Side-chain replacements in an antibody Fv modelled against a chromo domain-containing protein

The target, a chromo domain-containing protein from Gemmatimonadota, had the sequence: MKDATLGGYIREHERPPAFEGRDGDSYTVEIITELSDEGTWCAYLFFLRWEGDEPIGHVESEYLVEAATEAAVRAEVGKLTLHEVRRVLDGLVSG

The starting antibody Fv had the sequence: VH: EVQLVESGGGLIQPGGSLRLSCVVSGFTVSSYSMSWIRQAPGKGLEWVSVIYVTGLIVYADSVKGRFTISRDSSQNTLYLQMNSLRAEDTAVYYCARRRRYKMAWGQGTLVTVSS VL: DIQMTQSPSPLSASVGDRVTITCQASQDIRKKLNWYQQKPGKAPKLLIHDATKLEAGVPSRFSGSGSGTDFTFTISSLQPEDIATYYCQQEQNFKMTFGGGTKVEIK

A model of the two together, with the target as the first chain:
């Protein structure tokens, strides 16, 4: 698991990985892509916060990647290791 | 280029129902998080509902159980089904496309709930 | 639920004045706060996101500051075209709540 990438995890398990944040809550992560006004694609991480089976909120990273196509930005964010994704989450929940 | 056009507003009695439509162009409705925001005459903005690109749906407490947000990719349209309407639901209803840090808004459609 | 308290409302000032609007959140929202401008009969327009970051094309006389629970929006030199109602809006949680608005008028 420690060397797995976000993209690799999603392909293998067909579901987003889950993390425990520093705040003790459970999070799942998804890659969100958006087309910019300049015609380039941007991508960021969207973390759903769960309390038991109920979604109770979210946190979002900054745009992490910009590229010419949606597939390219999704692939680039997907190269993040799960450790790197956890580090992004911890930064969002601690400020 | 990006356009959002709301329709379906009108005058309705309390307890009635209306469905608002927001036809979008310049983007695919299912590719972005979409919101309804309303503004009562002479009052501030009030968020009503969001459907995230992930499929998660959230409602304001004041409308939960009465309103339903949905989208139809084949018609490129966002909907708001409003049931059990009350006088306090009187407002201009805006359709908005959420982009991280940037929203695009329609011009609004007026819903008046009055006996 | 996160409540957003905005002040003052309304606000009257002269052309050239420095205008300051404050927004207070009921709980820590970090920097997840946006500022919108709404002119009569128009949809709101985003001016500032993430508390301090100016949108492209927005004049530099507009600025924002703050984090946590206390936020400030400033117009350094009020112009006639700045007559509008200004709203803060939090994005820390799903609810995306707005402040009550500050109507800015020219004396």
């Amino acid at each position: 698991m420690k060397d797995a990438t976000l993209g690799g995890y999603i392909r293998e398990h067909e579901r987003p990985p889950a993390f425990e944040g520093r705040d003790g809550d459970s999070y799942t992560v998804e890659i969100i892509t958006e087309l910019s006004d300049e015609g380039t694609w941007c991508a960021y991480l969207f973390f759903l916060r769960w309390e038991g089976d109920e979604p109770i909120g979210h946190v979002e990273s900054e745009y992490l990647v910009e590229a010419a196509t949606e597939a390219a930005v999704r692939a680039e964010v997907g190269k993040l290791t799960l450790h790197e994704v956890r580090r992004v989450l911890d930064g969002l929940v601690s400020g | 280029e990006v356009q959002l056009v709301e329709s379906g507003g009108g005058l309705i009695q309390p307890g009635g129902s209306l469905r608002l439509s927001c036809v979008v162009s310049g983007f695919t409705v299912s590719s972005y998080s979409m919101s309804w925001i309303r503004q009562a005459p002479g009052k501030g903005l009030e968020w009503v509902s969001v459907i995230y690109v992930t499929g998660l749906i959230v409602y304001a407490d004041s409308v939960k159980g009465r309103f339903t947000i949905s989208r139809d990719s084949s018609q490129n349209t966002l909907y708001l089904q409003m049931n059990s309407l009350r006088a306090e639901d009187t407002a201009v209803y805006y359709c908005a496309r959420r982009r991280r840090y940037k929203m695009a808004w329609g011009q609004g459609t007026l819903v008046t709930v009055s006996s | 639920d996160i409540q957003m308290t905005q002040s003052p409302s309304p606000l009257s000032a002269s052309v050239g004045d420095r205008v300051t609007i404050t927004c207070q959140a009921s709980q820590d929202i970090r920097k997840k706060l946006n500022w919108y401008q709404q002119k009569p009969g128009k949809a709101p327009k985003l001016l500032i996101h993430d508390a301090t970051k100016l949108e492209a094309g927005v004049p530099s006389r507009f600025s924002g500051s703050g984090s946590g629970t206390d936020f400030t929006f400033t117009i350094s030199s009020l112009q006639p075209e700045d007559i509008a109602t200004y709203y803060c809006q939090q994005e820390q949680n799903f609810k995306m709540t707005f402040g009550g608005g500050t109507k800015v008028e020219i004396k």

The site lay mainly on the target's strands and adjoining loops. An acidic region, including Glu34, Asp37, Glu60 and Glu62, faced the third complementarity-determining loop (CDR3) of the heavy chain (HC). A more hydrophobic surface, formed by Ile32, Phe46, Leu48 and the stretch from Pro55 to His58, faced HC CDR2 and CDR3 of the light chain (LC). Antibody residues carry an HC or LC prefix and are numbered sequentially along each chain; unprefixed residues belong to the target.

All structures and outcomes described here came from computation, and none from measurement. Each design was made from, and compared with, the best one so far, termed the parent.

The first design carried HC Val53Thr, which was predicted to make binding weaker. The CDR2 valine had packed against Ile32, whereas the variant could not be placed reliably on the target. Threonine has nearly the same shape, so its hydroxyl was probably unwelcome at this hydrophobic contact.

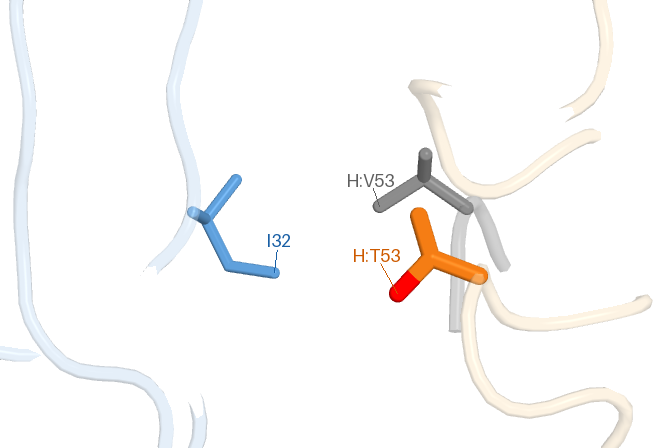
HC Val53Thr near Ile32, with the old side chain in gray, the new one in orange and target residues in blue. Each close-up shows one of several predicted models, with close polar atoms joined by dashes; the text follows the consensus of the predictions, so the two can differ.

In the variant combining HC Tyr32Phe and LC Asp50Val, predicted recognition of the target was poorer than in the parent. The CDR1 tyrosine had rested on Glu34 and hydrogen-bonded to the Leu35 backbone, while the CDR2 aspartate had sat near the like-charged Glu62. No dependable model of the complex emerged, and neither replacement could be singled out as the cause.

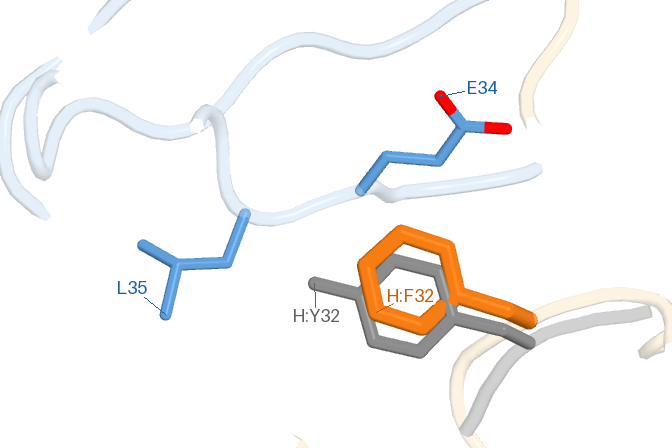
HC Tyr32Phe beside Glu34 and Leu35.

With HC Arg99Tyr and LC Gln92His introduced, the computed affinity fell. The arginine had touched Ser36 and formed a salt bridge with Asp37; the glutamine had only grazed His58. Tyrosine cannot supply that charge pairing, but the binding arrangement was again too uncertain to show what had changed.

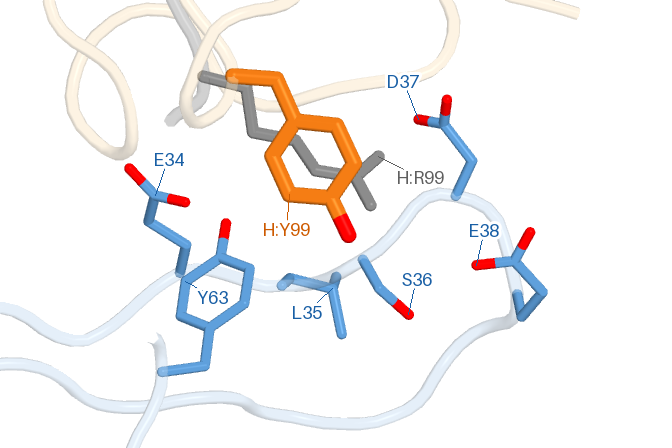
HC Arg99Tyr with Ser36, Asp37 and neighbouring target residues.

The HC Tyr101Ala variant showed essentially unchanged binding in the model. Alanine gave up the tyrosine's hydrogen bond to Glu62 and its packing on Tyr63. Meanwhile HC Arg99 moved from Asp37 to Glu60, Tyr44 and Tyr63, which may have compensated. The starting design remained the parent.

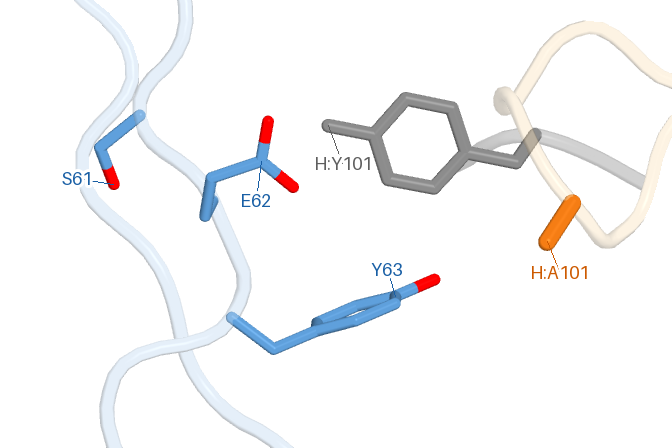
HC Tyr101Ala beside Ser61, Glu62 and Tyr63.

On the next prediction, HC Thr54Ile together with HC Arg99Leu would make binding stronger. Isoleucine kept the threonine's contacts with Glu30 and Phe46 and also reached Leu48, as suits a larger nonpolar side chain. Leucine packed on Glu34, and HC Arg97 took over the salt bridge to Asp37. The contributions could not be separated, and both replacements entered the new parent.

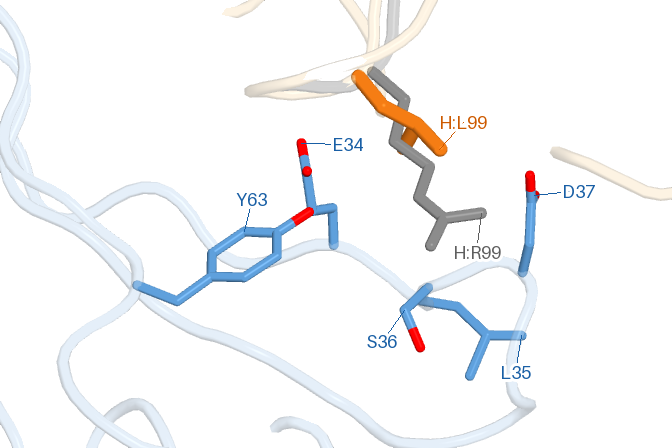
HC Arg99Leu near Glu34, Ser36 and Asp37.

In the LC Asn93Glu variant, modelled recognition was about equal to that of the parent. Both side chains merely brushed Ile56, so the added charge apparently had little to act on. The replacement was not kept.

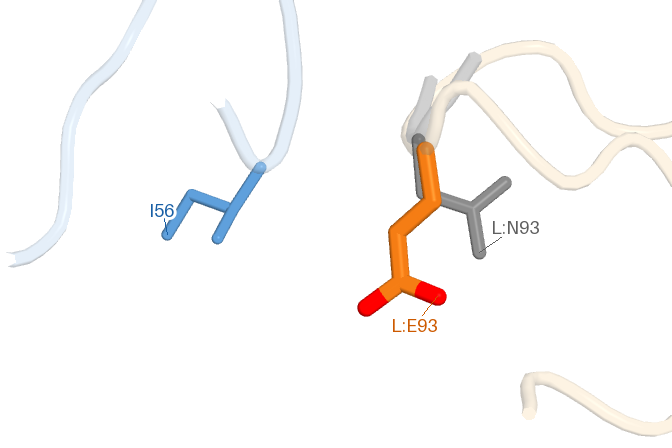
LC Asn93Glu next to Ile56.

With HC Tyr32His and HC Arg98Glu introduced, the predicted affinity held roughly steady. Histidine still lay against Glu34 but lacked the hydrogen bond to Leu35, and glutamate gave up the arginine's salt bridge with Glu60. New contacts, from LC Arg30 to Tyr27 and LC Lys32 to His58, may have offset these losses. Neither lost bond appeared indispensable, and the parent was retained.

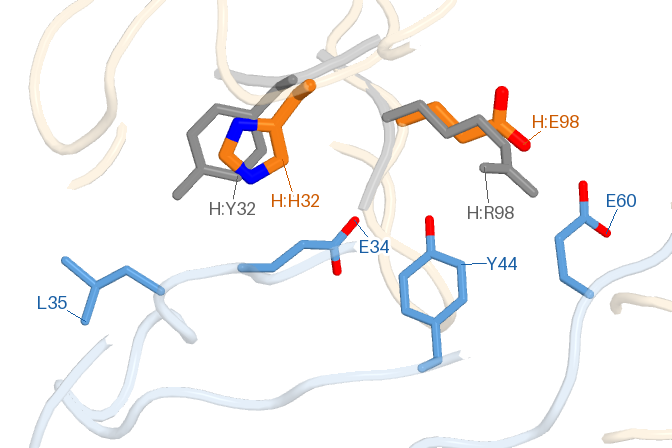
HC Tyr32His and HC Arg98Glu with Glu34, Leu35, Tyr44 and Glu60.

The LC Phe94Leu variant showed improved predicted binding. Leucine preserved the packing along Pro55, Ile56, Gly57 and His58 but no longer touched Leu48, and HC Arg100 lost a backbone hydrogen bond to Glu34. These losses did not explain the gain, although a smaller hydrophobic side chain may have fitted the strand more comfortably. This design became the parent.

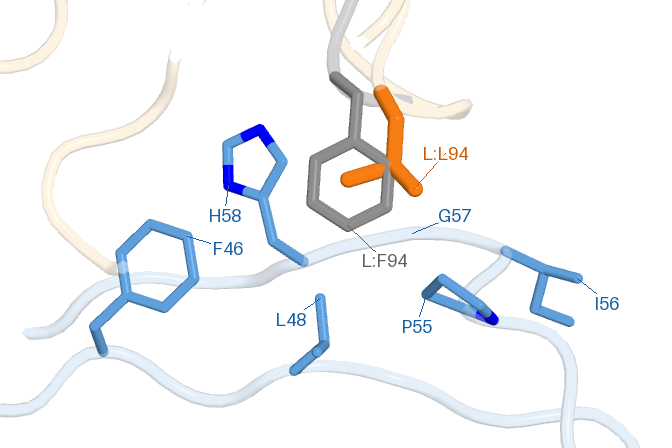
LC Phe94Leu against Leu48 and the stretch from Pro55 to His58.

HC Leu99Arg combined with LC Gln92Tyr was predicted to make binding much stronger. Where leucine had only packed on Glu34, the restored arginine formed salt bridges with Glu34 and Glu60, lay against Tyr44 and Tyr63, and hydrogen-bonded to the Ser61 backbone. A long cationic side chain is well suited to such acidic and aromatic surroundings. The LC tyrosine replaced glancing contacts with packing on Arg49 and hydrogen-bonded to that residue through its own backbone. Either change could have driven the gain, and both were carried forward.

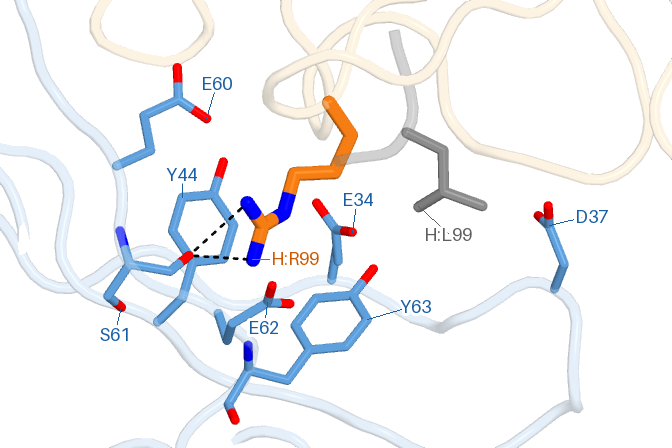
HC Leu99Arg among Glu34, Tyr44, Glu60, Ser61 and Tyr63.

In the variant with HC Tyr32Asp and LC Tyr92Gly, computed recognition was far poorer than in the parent. Aspartate abandoned the tyrosine's contacts and placed a negative charge beside Glu34. Glycine kept the backbone hydrogen bond to Arg49 but had no side chain to pack there. HC Arg99 also lost Tyr44, Glu60 and Ser61, so repulsion, lost packing and rearrangement may all have contributed.

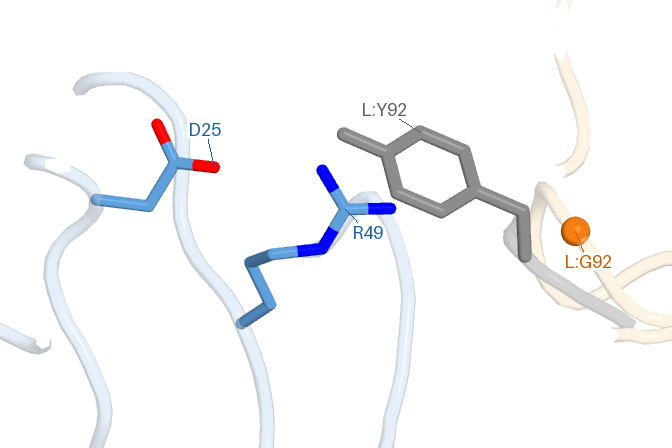
LC Tyr92Gly near Asp25 and Arg49.

With HC Arg100His and LC Leu94Gln introduced, the predicted affinity fell sharply. The arginine had lain along Glu60 to Glu62, hydrogen-bonding to Glu60. Histidine instead extended its contacts to Glu34, Tyr44 and Tyr63, while HC Arg99 lost Tyr44 and Glu60. Glutamine hydrogen-bonded to the Gly57 backbone but gave up leucine's packing on Pro55 and His58. Either disturbance could have been responsible.

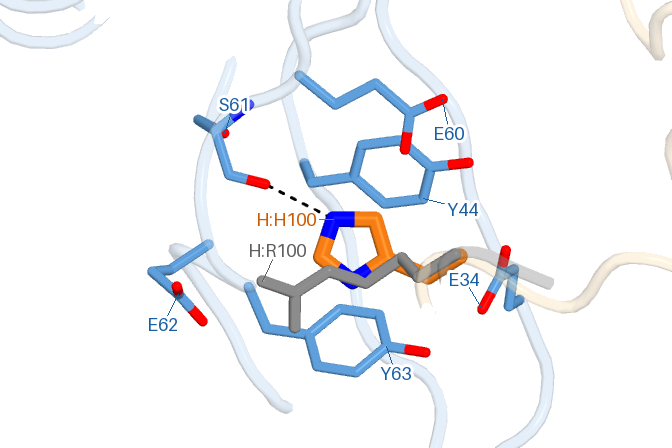
HC Arg100His near Glu34, Tyr44 and Glu60 to Tyr63, with the old binder laid onto the new pose.

The variant with HC Arg100Gln and LC Lys31Asn showed little change in modelled binding. Glutamine preserved the backbone-mediated bonds with Glu60 and added a hydrogen bond to Glu62, while asparagine let go of the lysine's contact with Gly95. A positive charge at HC position 100 therefore seemed unnecessary in this background. The parent stayed in place.

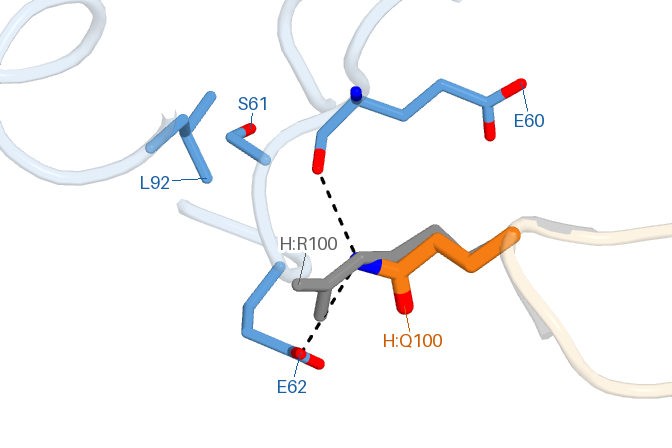
HC Arg100Gln alongside Glu60, Ser61 and Glu62.

On prediction, LC Leu94Ser would make binding much weaker. Serine formed hydrogen bonds with the backbones of Ile56 and Gly57, but the leucine's packing disappeared, as did the salt bridges from HC Arg97 to Asp37 and HC Arg99 to Glu34. This lone replacement suggested that polar bonds could not substitute for hydrophobic bulk here, consistent with the glutamine variant.

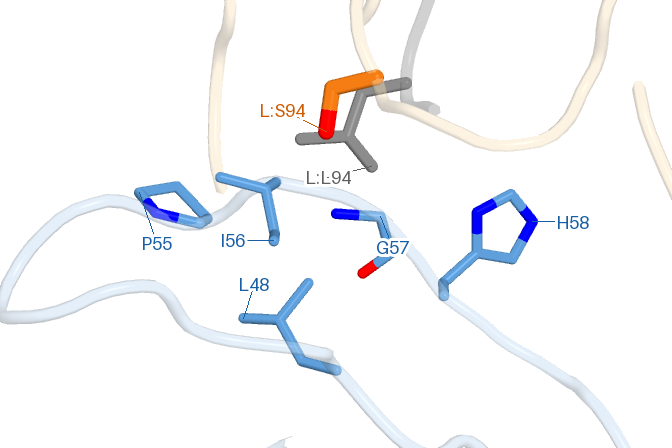
LC Leu94Ser against the stretch from Pro55 to His58.

In the variant pairing HC Tyr32Asp with LC Tyr92Lys, predicted recognition was far poorer than in the parent. Aspartate again sat near Glu34, and lysine, though retaining the backbone bond, exchanged packing on Arg49 for the proximity of like charges. HC Arg99 again lost Tyr44 and Glu60. Because the aspartate also accompanied the glycine variant, the cost of removing LC Tyr92 alone remained unknown.

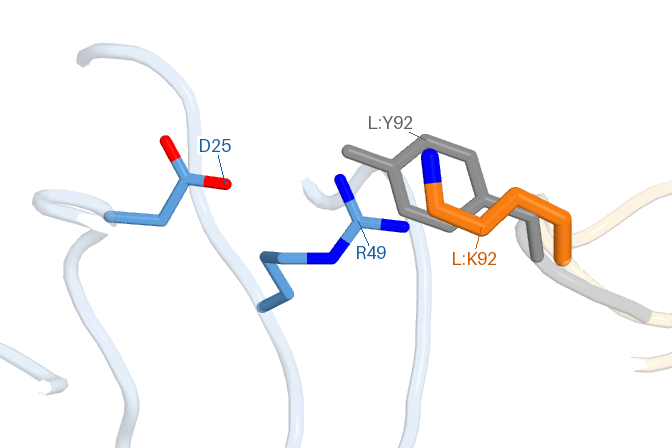
LC Tyr92Lys near Asp25 and Arg49.

With HC Val53Arg introduced, the computed affinity dropped steeply. Valine had packed on Ile32 and Phe46. Arginine kept Ile32 and gained bonds to the Thr33 backbone and Glu70, but approached the like-charged Arg74, and neighbouring HC Ile54 lost Phe46 and Leu48. Together with the threonine result, this implied a need for a compact nonpolar residue.

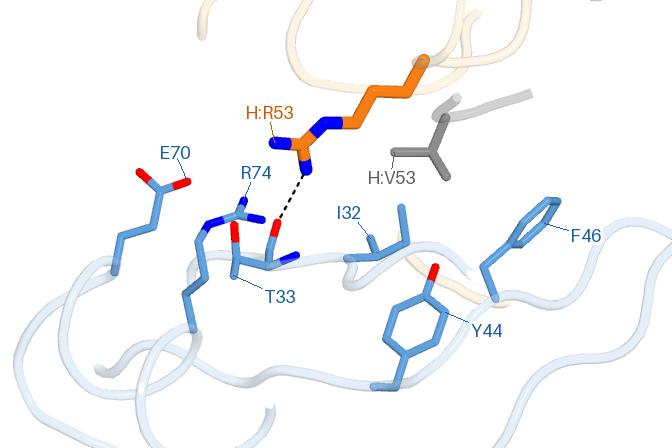
HC Val53Arg among Ile32, Thr33, Phe46, Glu70 and Arg74.

The variant with HC Ile54Gln and HC Arg100Lys showed greatly reduced binding in the model. Glutamine hydrogen-bonded to Glu30 but surrendered the packing on Phe46 and Leu48. Lysine traded the arginine's hydrogen bonds with Glu60 for a salt bridge and reached Tyr44 and Tyr63, while HC Arg99 lost Glu34 and Tyr44. Like histidine, it may have competed with its neighbour, though the lost hydrophobic packing was an equally plausible cause.

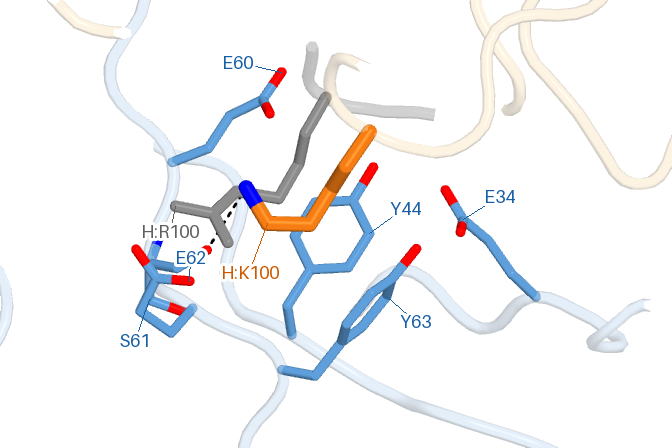
HC Arg100Lys near Tyr44 and Glu60 to Tyr63, with the old binder laid onto the new pose.

HC Leu56Ile was predicted to make binding weaker. Isoleucine kept the contact with Pro55 and added Leu48, so local packing did not account for the decline. Elsewhere, HC Arg99 lost Tyr44, Glu60 and Ser61, hinting that the altered branching had shifted the fit of the Fv.

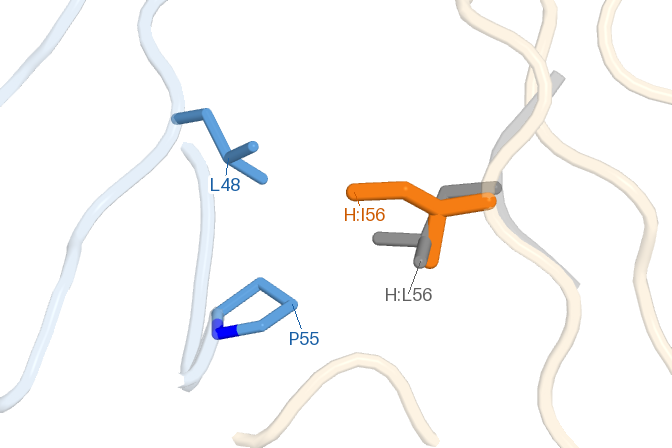
HC Leu56Ile beside Leu48 and Pro55.

The best design overall was therefore the parent that arose from HC Leu99Arg and LC Gln92Tyr. It differed from the start by HC Thr54Ile, LC Gln92Tyr and LC Phe94Leu, HC position 99 having returned to arginine. Its interface was modelled with confidence, and its predicted binding was far stronger than that of the starting Fv.

Its sequence was: VH: EVQLVESGGGLIQPGGSLRLSCVVSGFTVSSYSMSWIRQAPGKGLEWVSVIYVIGLIVYADSVKGRFTISRDSSQNTLYLQMNSLRAEDTAVYYCARRRRYKMAWGQGTLVTVSS VL: DIQMTQSPSPLSASVGDRVTITCQASQDIRKKLNWYQQKPGKAPKLLIHDATKLEAGVPSRFSGSGSGTDFTFTISSLQPEDIATYYCQQEYNLKMTFGGGTKVEIK

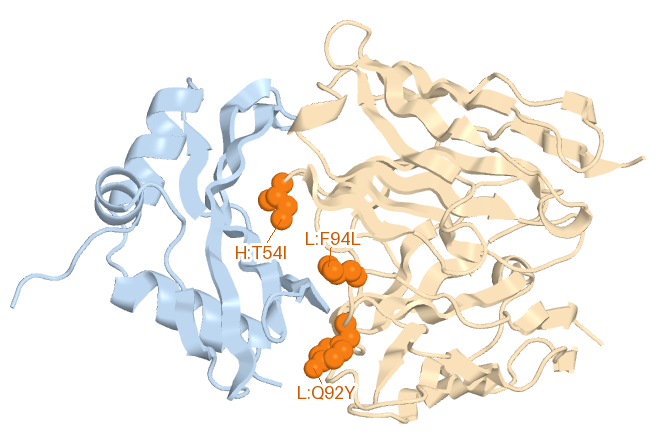
The whole final complex, with the target in pale blue, the binder in pale orange and side chains that differ from the start as orange spheres.

Against this target, the predictions favored aliphatic side chains on the hydrophobic surface: compact HC Val53 on Ile32 and Phe46, HC Leu56 on Pro55, and LC Leu94 along Pro55 to His58. They also favored HC Ile54 on Phe46 and Leu48 and the aromatic LC Tyr92 on Arg49, although neither was tested alone. In the acidic region, the preferred arrangement had HC Arg99 spanning Glu34 and Glu60 against Tyr44 and Tyr63, HC Arg97 paired with Asp37, and HC Tyr32 resting on Glu34. HC position 100 accepted arginine or glutamine, each hydrogen-bonding to Glu60 through the backbone.

The predictions disfavored polar or charged residues at HC position 53 and LC position 94. Less certainly, they argued against glutamine at HC position 54, like charges beside Glu34 or Arg49, and changes that drew HC Arg99 away from its partners. Additional hydrogen bonds or salt bridges were no remedy where hydrophobic packing had been lost.